# Fitting a helical minibinder to a prolyl isomerase

The surface this binder covers has two main parts: a helix bearing greasy and aromatic side chains, and a glycine-rich loop with exposed backbone. It belongs to a peptidyl-prolyl cis-trans isomerase from Flavobacteriia.

Target sequence: MKNSLVLILLLVMFSCVNNKPRRPIAPKPSTTIFSYTTKELKKLNKVEDDKIKVLIENDSTRTYIKSQYGFWYTYEKQVNEELATPKESDVVEIKYNIKDLKDNLIYSEQELGLLTYKVDKEDFISGLQRGIKLMKTGETITFVLPSYTAFGITGDGNKIGINTSIKSTVTLLNIK

The 64-residue minibinder lays two helices across this surface.

Starting sequence: DDLYKKKLKKEIKNAFKNIVNLRQKIKENEEKGGDDEETKYLKKQLEILILYLIFMIIEYIQLQ

Predicted starting complex, target first:
């Protein structure tokens, strides 16, 4: 039994070091389709970004900040003290909701409950993983997330579909 | 490894669900006389989702 497992591992390693030519005689058909798909997805992402920009520009009640990560955010409650922000491997407690861009609730804060999250060490909404690192304890921030910083092209398999932009209001309760 | 393959399988299932929903939305728009920009946008999303699904299925098979 153990000898069969070792043999399987050796076969995999041997395949990795095989000196056979790697240049195909013809291009792989999927390379052209993959390039097309990536280009078209970038166009859809731009349409989504442009819709969010219009929404934000029309919201005179809030000041939004464009992050370097592709999402926008606005403070609902800002802490002015110089406090630490979450770093990799910190364990944080947050509460949050998920809304559409018209502020209709998709998942309530009560439904999602209190989340204990280990920064950069657990699966979570990618835009919020990055957004949480901007927060001081006691702050509440509303994030406006294009789909590529949220649930992407496949959605969440439930209430959130393909290429869906979301808002999420997040409160950082503590850094443990 | 098995975690990535499990996550990929979940994304494939989500893509199938979204294709059904998106086709229904397109059908509803067309029944309203929709040859508008929204219908064109939905059709582009459907095209891309199908292509992305094919890529995920190919990758899933290659992980066998």
């Amino acid at each position: 039994m153990k000898n069969s497992l070792v043999l399987i591992l050796l076969l995999v390693m041997f395949s990795c070091v095989n000196n056979k030519p790697r240049r195909p005689i013809a291009p792989k058909p999927s390379t052209t389709i993959f390039s097309y798909t990536t280009k078209e997805l970038k166009k859809l992402n731009k349409v989504e970004d442009d819709k969010i920009k219009v929404l934000i520009e029309n919201d005179s009640t809030r000041t939004y900040i464009k992050s370097q990560y592709g999402f926008w955010y606005t403070y609902e409650k800002q802490v002015n003290e110089e406090l630490a922000t979450p770093k990799e491997s910190d364990v944080v407690e947050i509460k949050y909701n998920i809304k559409d861009l018209k502020d209709n609730l998709i998942y309530s804060e009560q439904e999602l409950g209190l989340l204990t999250y280990k920064v950069d060490k657990e699966d979570f909404i990618s835009g919020l993983q990055r957004g949480i690192k901007l927060m001081k304890t006691g702050e509440t921030i509303t994030f406006v997330l294009p789909s590529y910083t949220a649930f992407g092209i496949t959605g969440d398999g439930n209430k959130i579909g393909i290429n869906t932009s979301i808002k999420s209001t997040v409160t950082l309760l503590n850094i443990k | 490894d098995d975690l990535y393959k499990k996550k990929l399988k979940k994304e494939i299932k989500n893509a199938f669900k979204n294709i059904v929903n998106l086709r229904q939305k397109i059908k509803e728009n067309e029944e309203k006389g929709g040859d508008d920009e929204e219908t064109k946008y939905l059709k582009k999303q459907l095209e891309i989702l199908i292509l992305y699904l094919i890529f995920m299925i190919i990758e899933y098979i290659q992980l066998q």

Each design adds mutations to the parent, the best binder so far. Every structure here, like every gain, loss or unchanged result, comes from computation and not from measurement.

## Design 1

Problem: What happens on mutating lysine 17 to glutamate, leucine 22 to arginine, glutamine 45 to lysine and isoleucine 48 to phenylalanine?

Solution: The combination is predicted to destabilize the complex severely, leaving no reliable pose. The parent's Ile48 nestles among target Glu40, Leu41, Leu44 and Ile153, where phenylalanine may be too bulky. The three charge changes could also contribute.

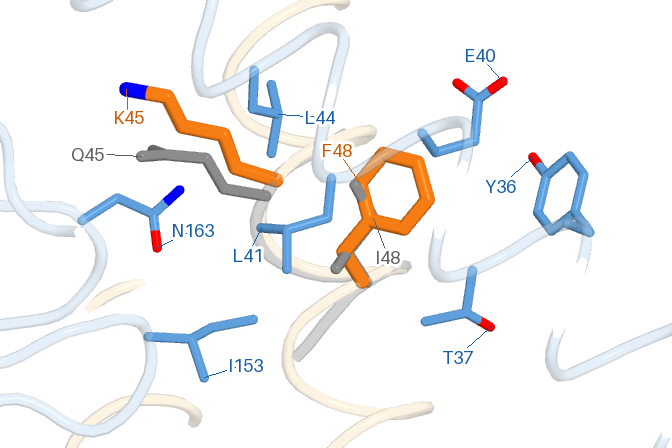
Isoleucine 48 to phenylalanine and glutamine 45 to lysine, overlaid on the parent's pose near target Leu41, Leu44 and Ile153, with old side chains gray, new ones orange and target residues blue. Dashes in these pictures mark polar contacts in a single prediction; the description keeps to bonds found in a majority of the models.

## Design 2

Problem: What about asparagine 14 to aspartate, glutamate 47 to tyrosine and tyrosine 52 to methionine?

Solution: This is a far poorer predicted binder, with no dependable placement. In the parent, Asn14 rests on target Thr154 and Gly157, Glu47 hydrogen-bonds to target Tyr36, and Tyr52 covers target Ile153 and Thr154. Aspartate's charge may sit badly beside the loop's backbone oxygens, though no mutation is isolated.

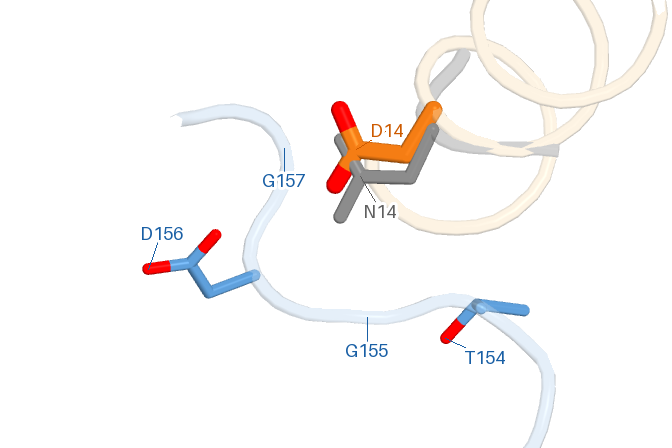
Asparagine 14 to aspartate, overlaid on the parent's pose beside target Thr154 and Gly157.

## Design 3

Problem: How do lysine 7 to serine, leucine 22 to isoleucine, tyrosine 41 to arginine and leucine 51 to methionine fare?

Solution: They are predicted to diminish binding sharply, and no trustworthy pose emerges. Serine cannot replace Lys7's salt bridge to target Asp123, while arginine puts charge where binder Tyr41 meets the target's greasy Leu44 and Val47. Either could be costly.

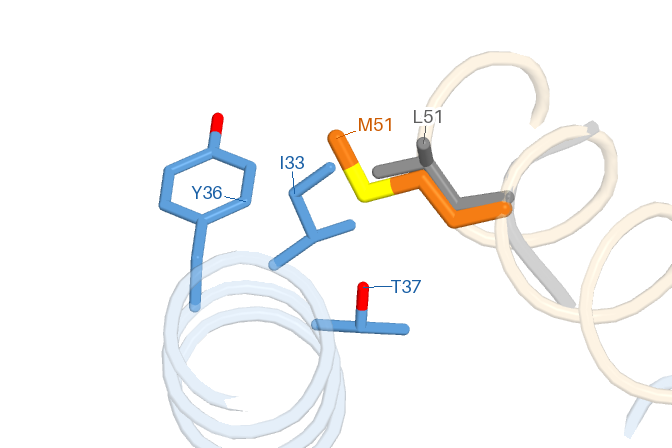
Leucine 51 to methionine, overlaid on the parent's pose near target Tyr36 and Thr37.

## Design 4

Problem: What follows from lysine 10 to arginine, glycine 34 to alanine, tyrosine 52 to valine and phenylalanine 55 to leucine?

Solution: The set is predicted to stabilize the complex, and this design becomes the parent. As the binder shifts, Arg10 gains a salt bridge to target Asp123, and Glu11 a hydrogen bond to target Thr154. Val52 keeps target Ile153 but releases Thr154, and Leu55 retains target Ile33, Phe34 and Thr37, suggesting that neither position needs a ring. Binder Ala34, in a loop, makes no lasting contact.

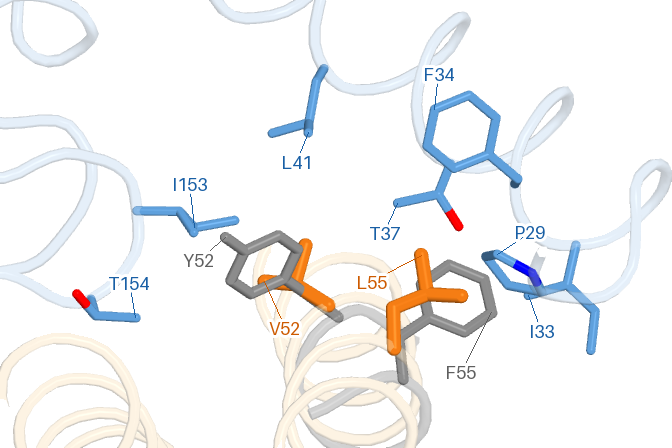
Phenylalanine 55 to leucine and tyrosine 52 to valine, against target Ile33, Phe34, Thr37 and Ile153.

## Design 5

Problem: What do glutamate 11 to tyrosine, alanine 15 to serine, asparagine 18 to leucine and isoleucine 48 to asparagine do?

Solution: They make a much poorer predicted binder, without a credible pose. Leucine's side chain cannot reproduce Asn18's hydrogen bond to the backbone of target Thr154, and Asn48 brings a polar amide into a largely hydrophobic patch. Both look like chemical mismatches.

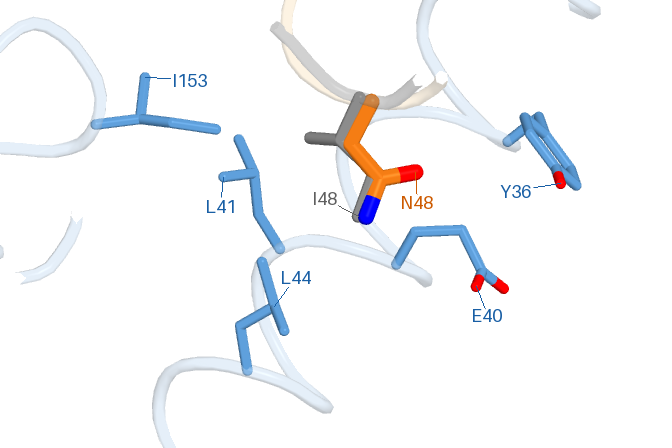
Isoleucine 48 to asparagine, overlaid on the parent's pose among target Leu41, Leu44 and Ile153.

## Design 6

Problem: How does the complex respond to alanine 15 to glycine and leucine 49 to phenylalanine?

Solution: The pair is predicted to diminish binding. Phe49 extends leucine's contact with target Ile153 to Thr154 and Ile162, but the binder moves. Its Leu3 leaves target Glu122 and Asp123, and its Glu11 loses the hydrogen bond to target Thr154. Glycine gives up alanine's faint touch on that threonine and may also loosen the first helix.

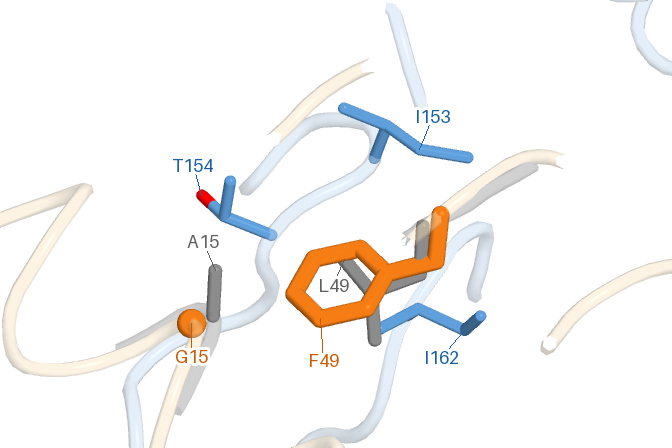
Leucine 49 to phenylalanine and alanine 15 to glycine near target Ile153, Thr154 and Ile162, with the parent overlaid on the new pose.

## Design 7

Problem: What comes of aspartate 1 to asparagine, leucine 51 to phenylalanine and leucine 55 to glutamine?

Solution: Together they are predicted to destabilize the complex. Phe51 holds target Tyr36 but loses Thr37. Gln55 hydrogen-bonds to that threonine and keeps target Phe34, yet abandons Ile33. Binder position 1 stays off the interface, so the target helix seems to prefer the leucines' hydrophobic cover.

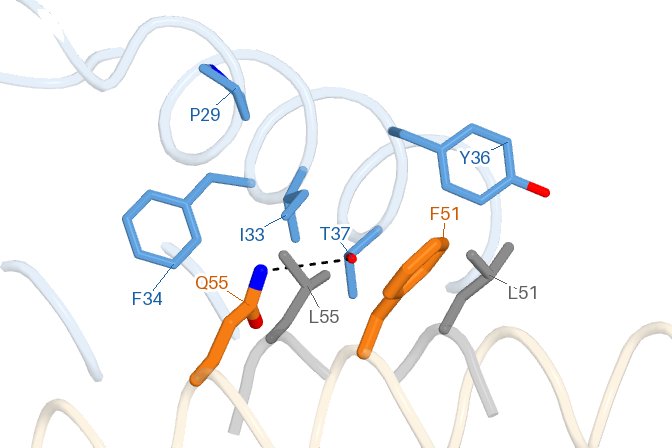
Leucine 55 to glutamine and leucine 51 to phenylalanine, facing target Ile33, Phe34, Tyr36 and Thr37.

## Design 8

Problem: Where do glutamate 47 to asparagine, isoleucine 48 to valine and leucine 49 to proline lead?

Solution: The result is a far poorer predicted binder that cannot be placed reliably. In the parent, these three residues span target Tyr36, Leu41, Leu44 and Ile153. Proline is the likeliest culprit, since it lacks the backbone hydrogen needed to continue the second helix.

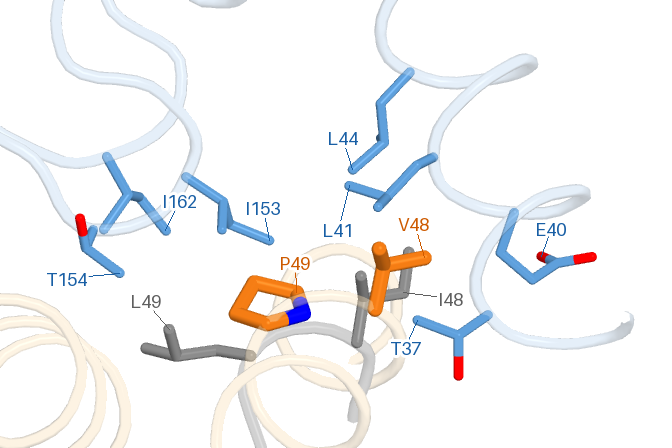
Isoleucine 48 to valine and leucine 49 to proline, overlaid on the parent's pose near target Leu44 and Ile153.

## Design 9

Problem: What is the effect of lysine 17 to methionine, asparagine 18 to phenylalanine, glutamate 47 to leucine and isoleucine 48 to valine?

Solution: These mutations are predicted to diminish binding greatly, and the pose becomes uncertain. The parent's Lys17 and Asn18 hydrogen-bond to the target backbone at Gly157 and Thr154, and its Glu47 to target Tyr36. Greasy replacements cannot supply those bonds, which plausibly explains the loss.

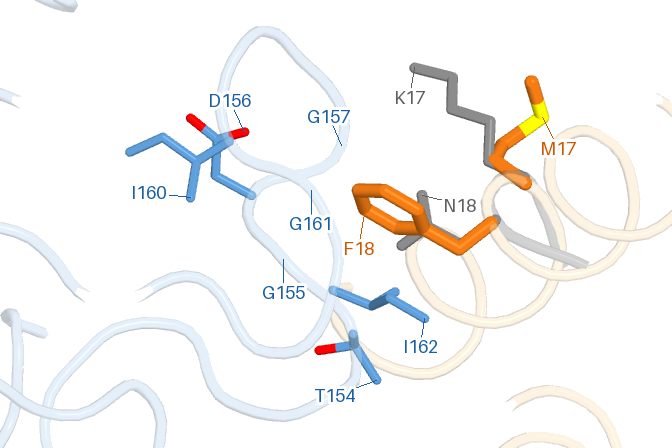
Asparagine 18 to phenylalanine and lysine 17 to methionine, overlaid on the parent's pose beside target Thr154, Gly157 and Ile162.

## Design 10

Problem: How about lysine 17 to glutamine, leucine 22 to histidine, tyrosine 41 to methionine and glutamate 47 to lysine?

Solution: Predicted binding is about the same, so the parent stays. Lys47 preserves the hydrogen bond to target Tyr36 despite the reversed charge, and His22 still meets target Ile162. Gln17 lets go of target Gly157 and Met41 only grazes target Leu44, but a new hydrogen bond from binder Gln45 to target Asn163 may compensate.

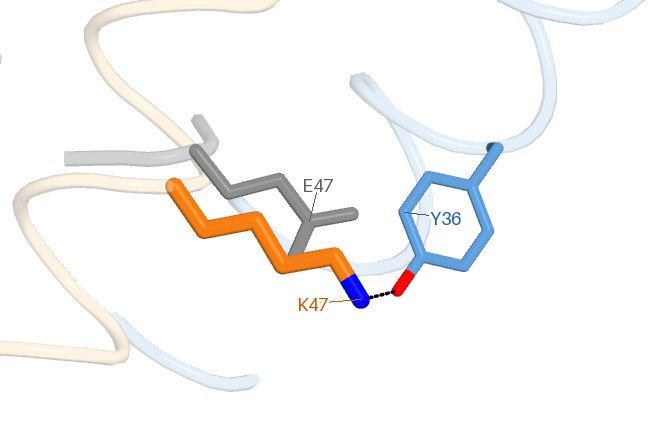
Glutamate 47 to lysine beside target Tyr36.

## Design 11

Problem: What happens with glutamate 11 to lysine, isoleucine 48 to valine and isoleucine 57 to valine?

Solution: The trio is predicted to boost binding and is carried forward. Val48 keeps isoleucine's partners, which suggests that valine alone did not sink designs 8 and 9. Lys11 trades a hydrogen bond for packing against target Thr154, and Val57 picks up target Leu5. In the shifted pose, binder Lys7 regains its salt bridge to target Asp123. The credit cannot be divided among the three.

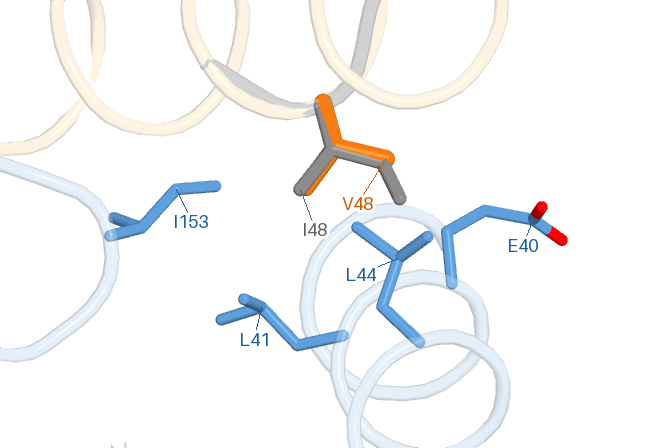
Isoleucine 48 to valine among target Glu40, Leu41, Leu44 and Ile153, with the parent overlaid on the new pose.

## Design 12

Problem: How do isoleucine 12 to valine, asparagine 14 to threonine and alanine 15 to phenylalanine play out?

Solution: They are predicted to destabilize the complex heavily. Phe15 lies against target Ile153 and Thr154, while binder Val48 loses target Leu41 and Ile153, as though the ring wedges the partners apart. Thr14 drops asparagine's contact with target Gly157 and only brushes Thr154. Binder position 12 has no steady partner either way.

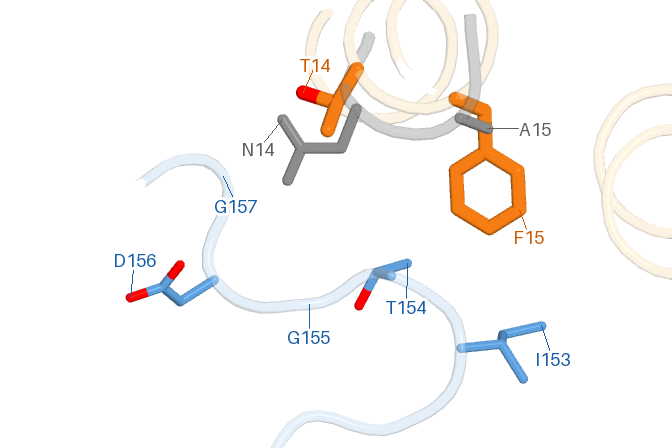
Asparagine 14 to threonine and alanine 15 to phenylalanine, beside target Ile153, Thr154 and Gly157.

## Design 13

Problem: What results from leucine 22 to alanine and tyrosine 41 to leucine?

Solution: This is a better predicted binder and becomes the parent. Ala22 skims target Ile162 as leucine did, and binder Leu41 swaps tyrosine's packing on target Leu44 and Val47 for glancing contact with Leu44 and Lys51. These contacts do not explain the gain. The accompanying shift might: although some packing is lost elsewhere, binder Asn14, Lys17 and Asn18 settle against target Asp156, Gly157 and Gly161, respectively.

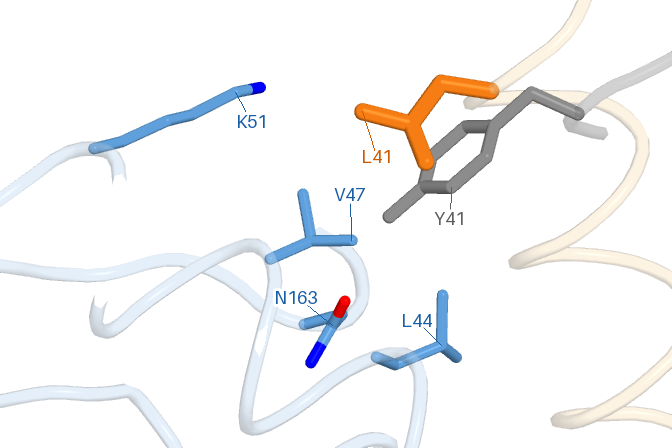
Tyrosine 41 to leucine near target Leu44, Val47 and Lys51.

## Design 14

Problem: What do lysine 7 to arginine, lysine 11 to arginine, alanine 22 to serine and isoleucine 61 to valine bring?

Solution: They leave predicted binding essentially unchanged and are not kept. Arg7 touches target Asp123 without the salt bridge, Arg11 and Ser22 remain peripheral, and Val61 stays clear of the target. New packing of binder Leu42 and Gln45 against target Ile162 may offset the lost bridge.

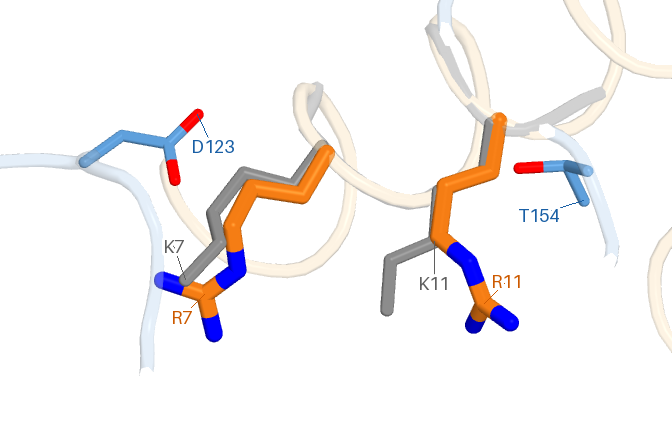
Lysine 7 to arginine and lysine 11 to arginine near target Asp123 and Thr154, with the parent overlaid on the new pose.

## Design 15

Problem: How does the binder fare with asparagine 21 to leucine, arginine 23 to glutamine and leucine 53 to tyrosine?

Solution: The complex is predicted to be about as stable as before, and the parent stands. None of these positions steadily engages the target before or after mutation, which probably explains their tolerance.

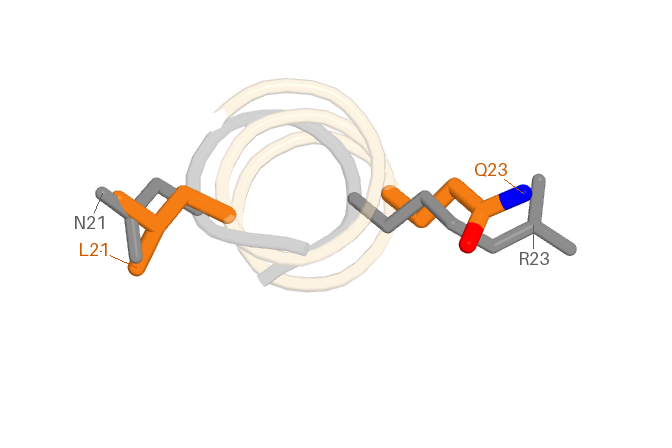
Arginine 23 to glutamine and asparagine 21 to leucine, with no target residue close enough to draw.

## Design 16

Problem: What about asparagine 18 to glutamine, leucine 51 to alanine and valine 52 to leucine?

Solution: This is a comparable predicted binder, so the parent is retained. Gln18 keeps the backbone hydrogen bonds to target Thr154 and Ile160 and adds one to Ile162. Ala51 loses target Thr37, while Leu52 moves onto it from target Ile153. Gains and losses appear to cancel.

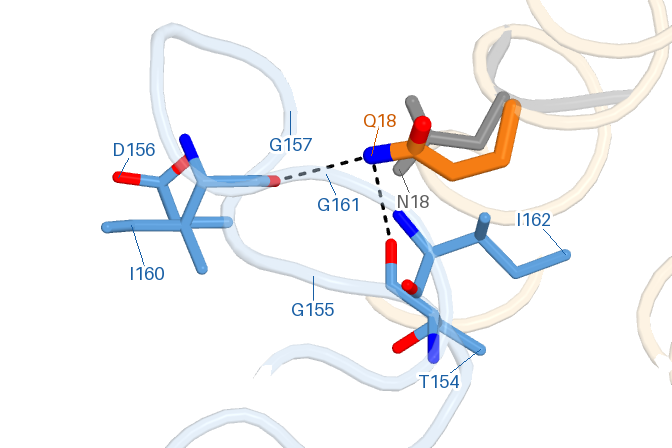
Asparagine 18 to glutamine near target Thr154, Ile160 and Ile162, with the parent overlaid on the new pose.

## What this target wants

The best overall is design 13, a far better predicted binder than the start. It carries the mutations of designs 4, 11 and 13.

Final sequence: DDLYKKKLKRKIKNAFKNIVNARQKIKENEEKGADDEETKLLKKQLEVLILVLILMVIEYIQLQ

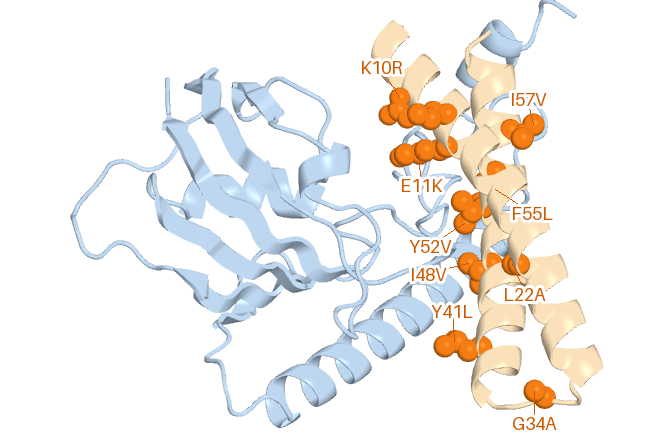
The final complex, with the target pale blue, the binder pale orange and side chains that differ from the start as orange spheres.

On the binder's second helix, the predictions favor modestly sized aliphatic side chains. Val48 meets target Leu41 and Leu44, Leu49 and Val52 cover target Ile153, and Leu51 and Leu55 line the target helix from Ile33 to Thr37. At the polar edge, binder Lys44 pairs with target Glu40, Gln45 bonds to target Asn163, and either glutamate or lysine at 47 can bond to target Tyr36.

On the first helix, they favor an amide at 18 to hydrogen-bond with the target loop's backbone, asparagine at 14, a small alanine at 15, and positive charge near target Asp123. Binder positions 22 and 41 seem to need little contact.

Because the mutations come in groups, the warnings are inferences. The predictions argue against aromatic rings at binder positions 15, 48 and 49, polar residues at 48 and 55, greasy ones at 18, and proline within the second helix.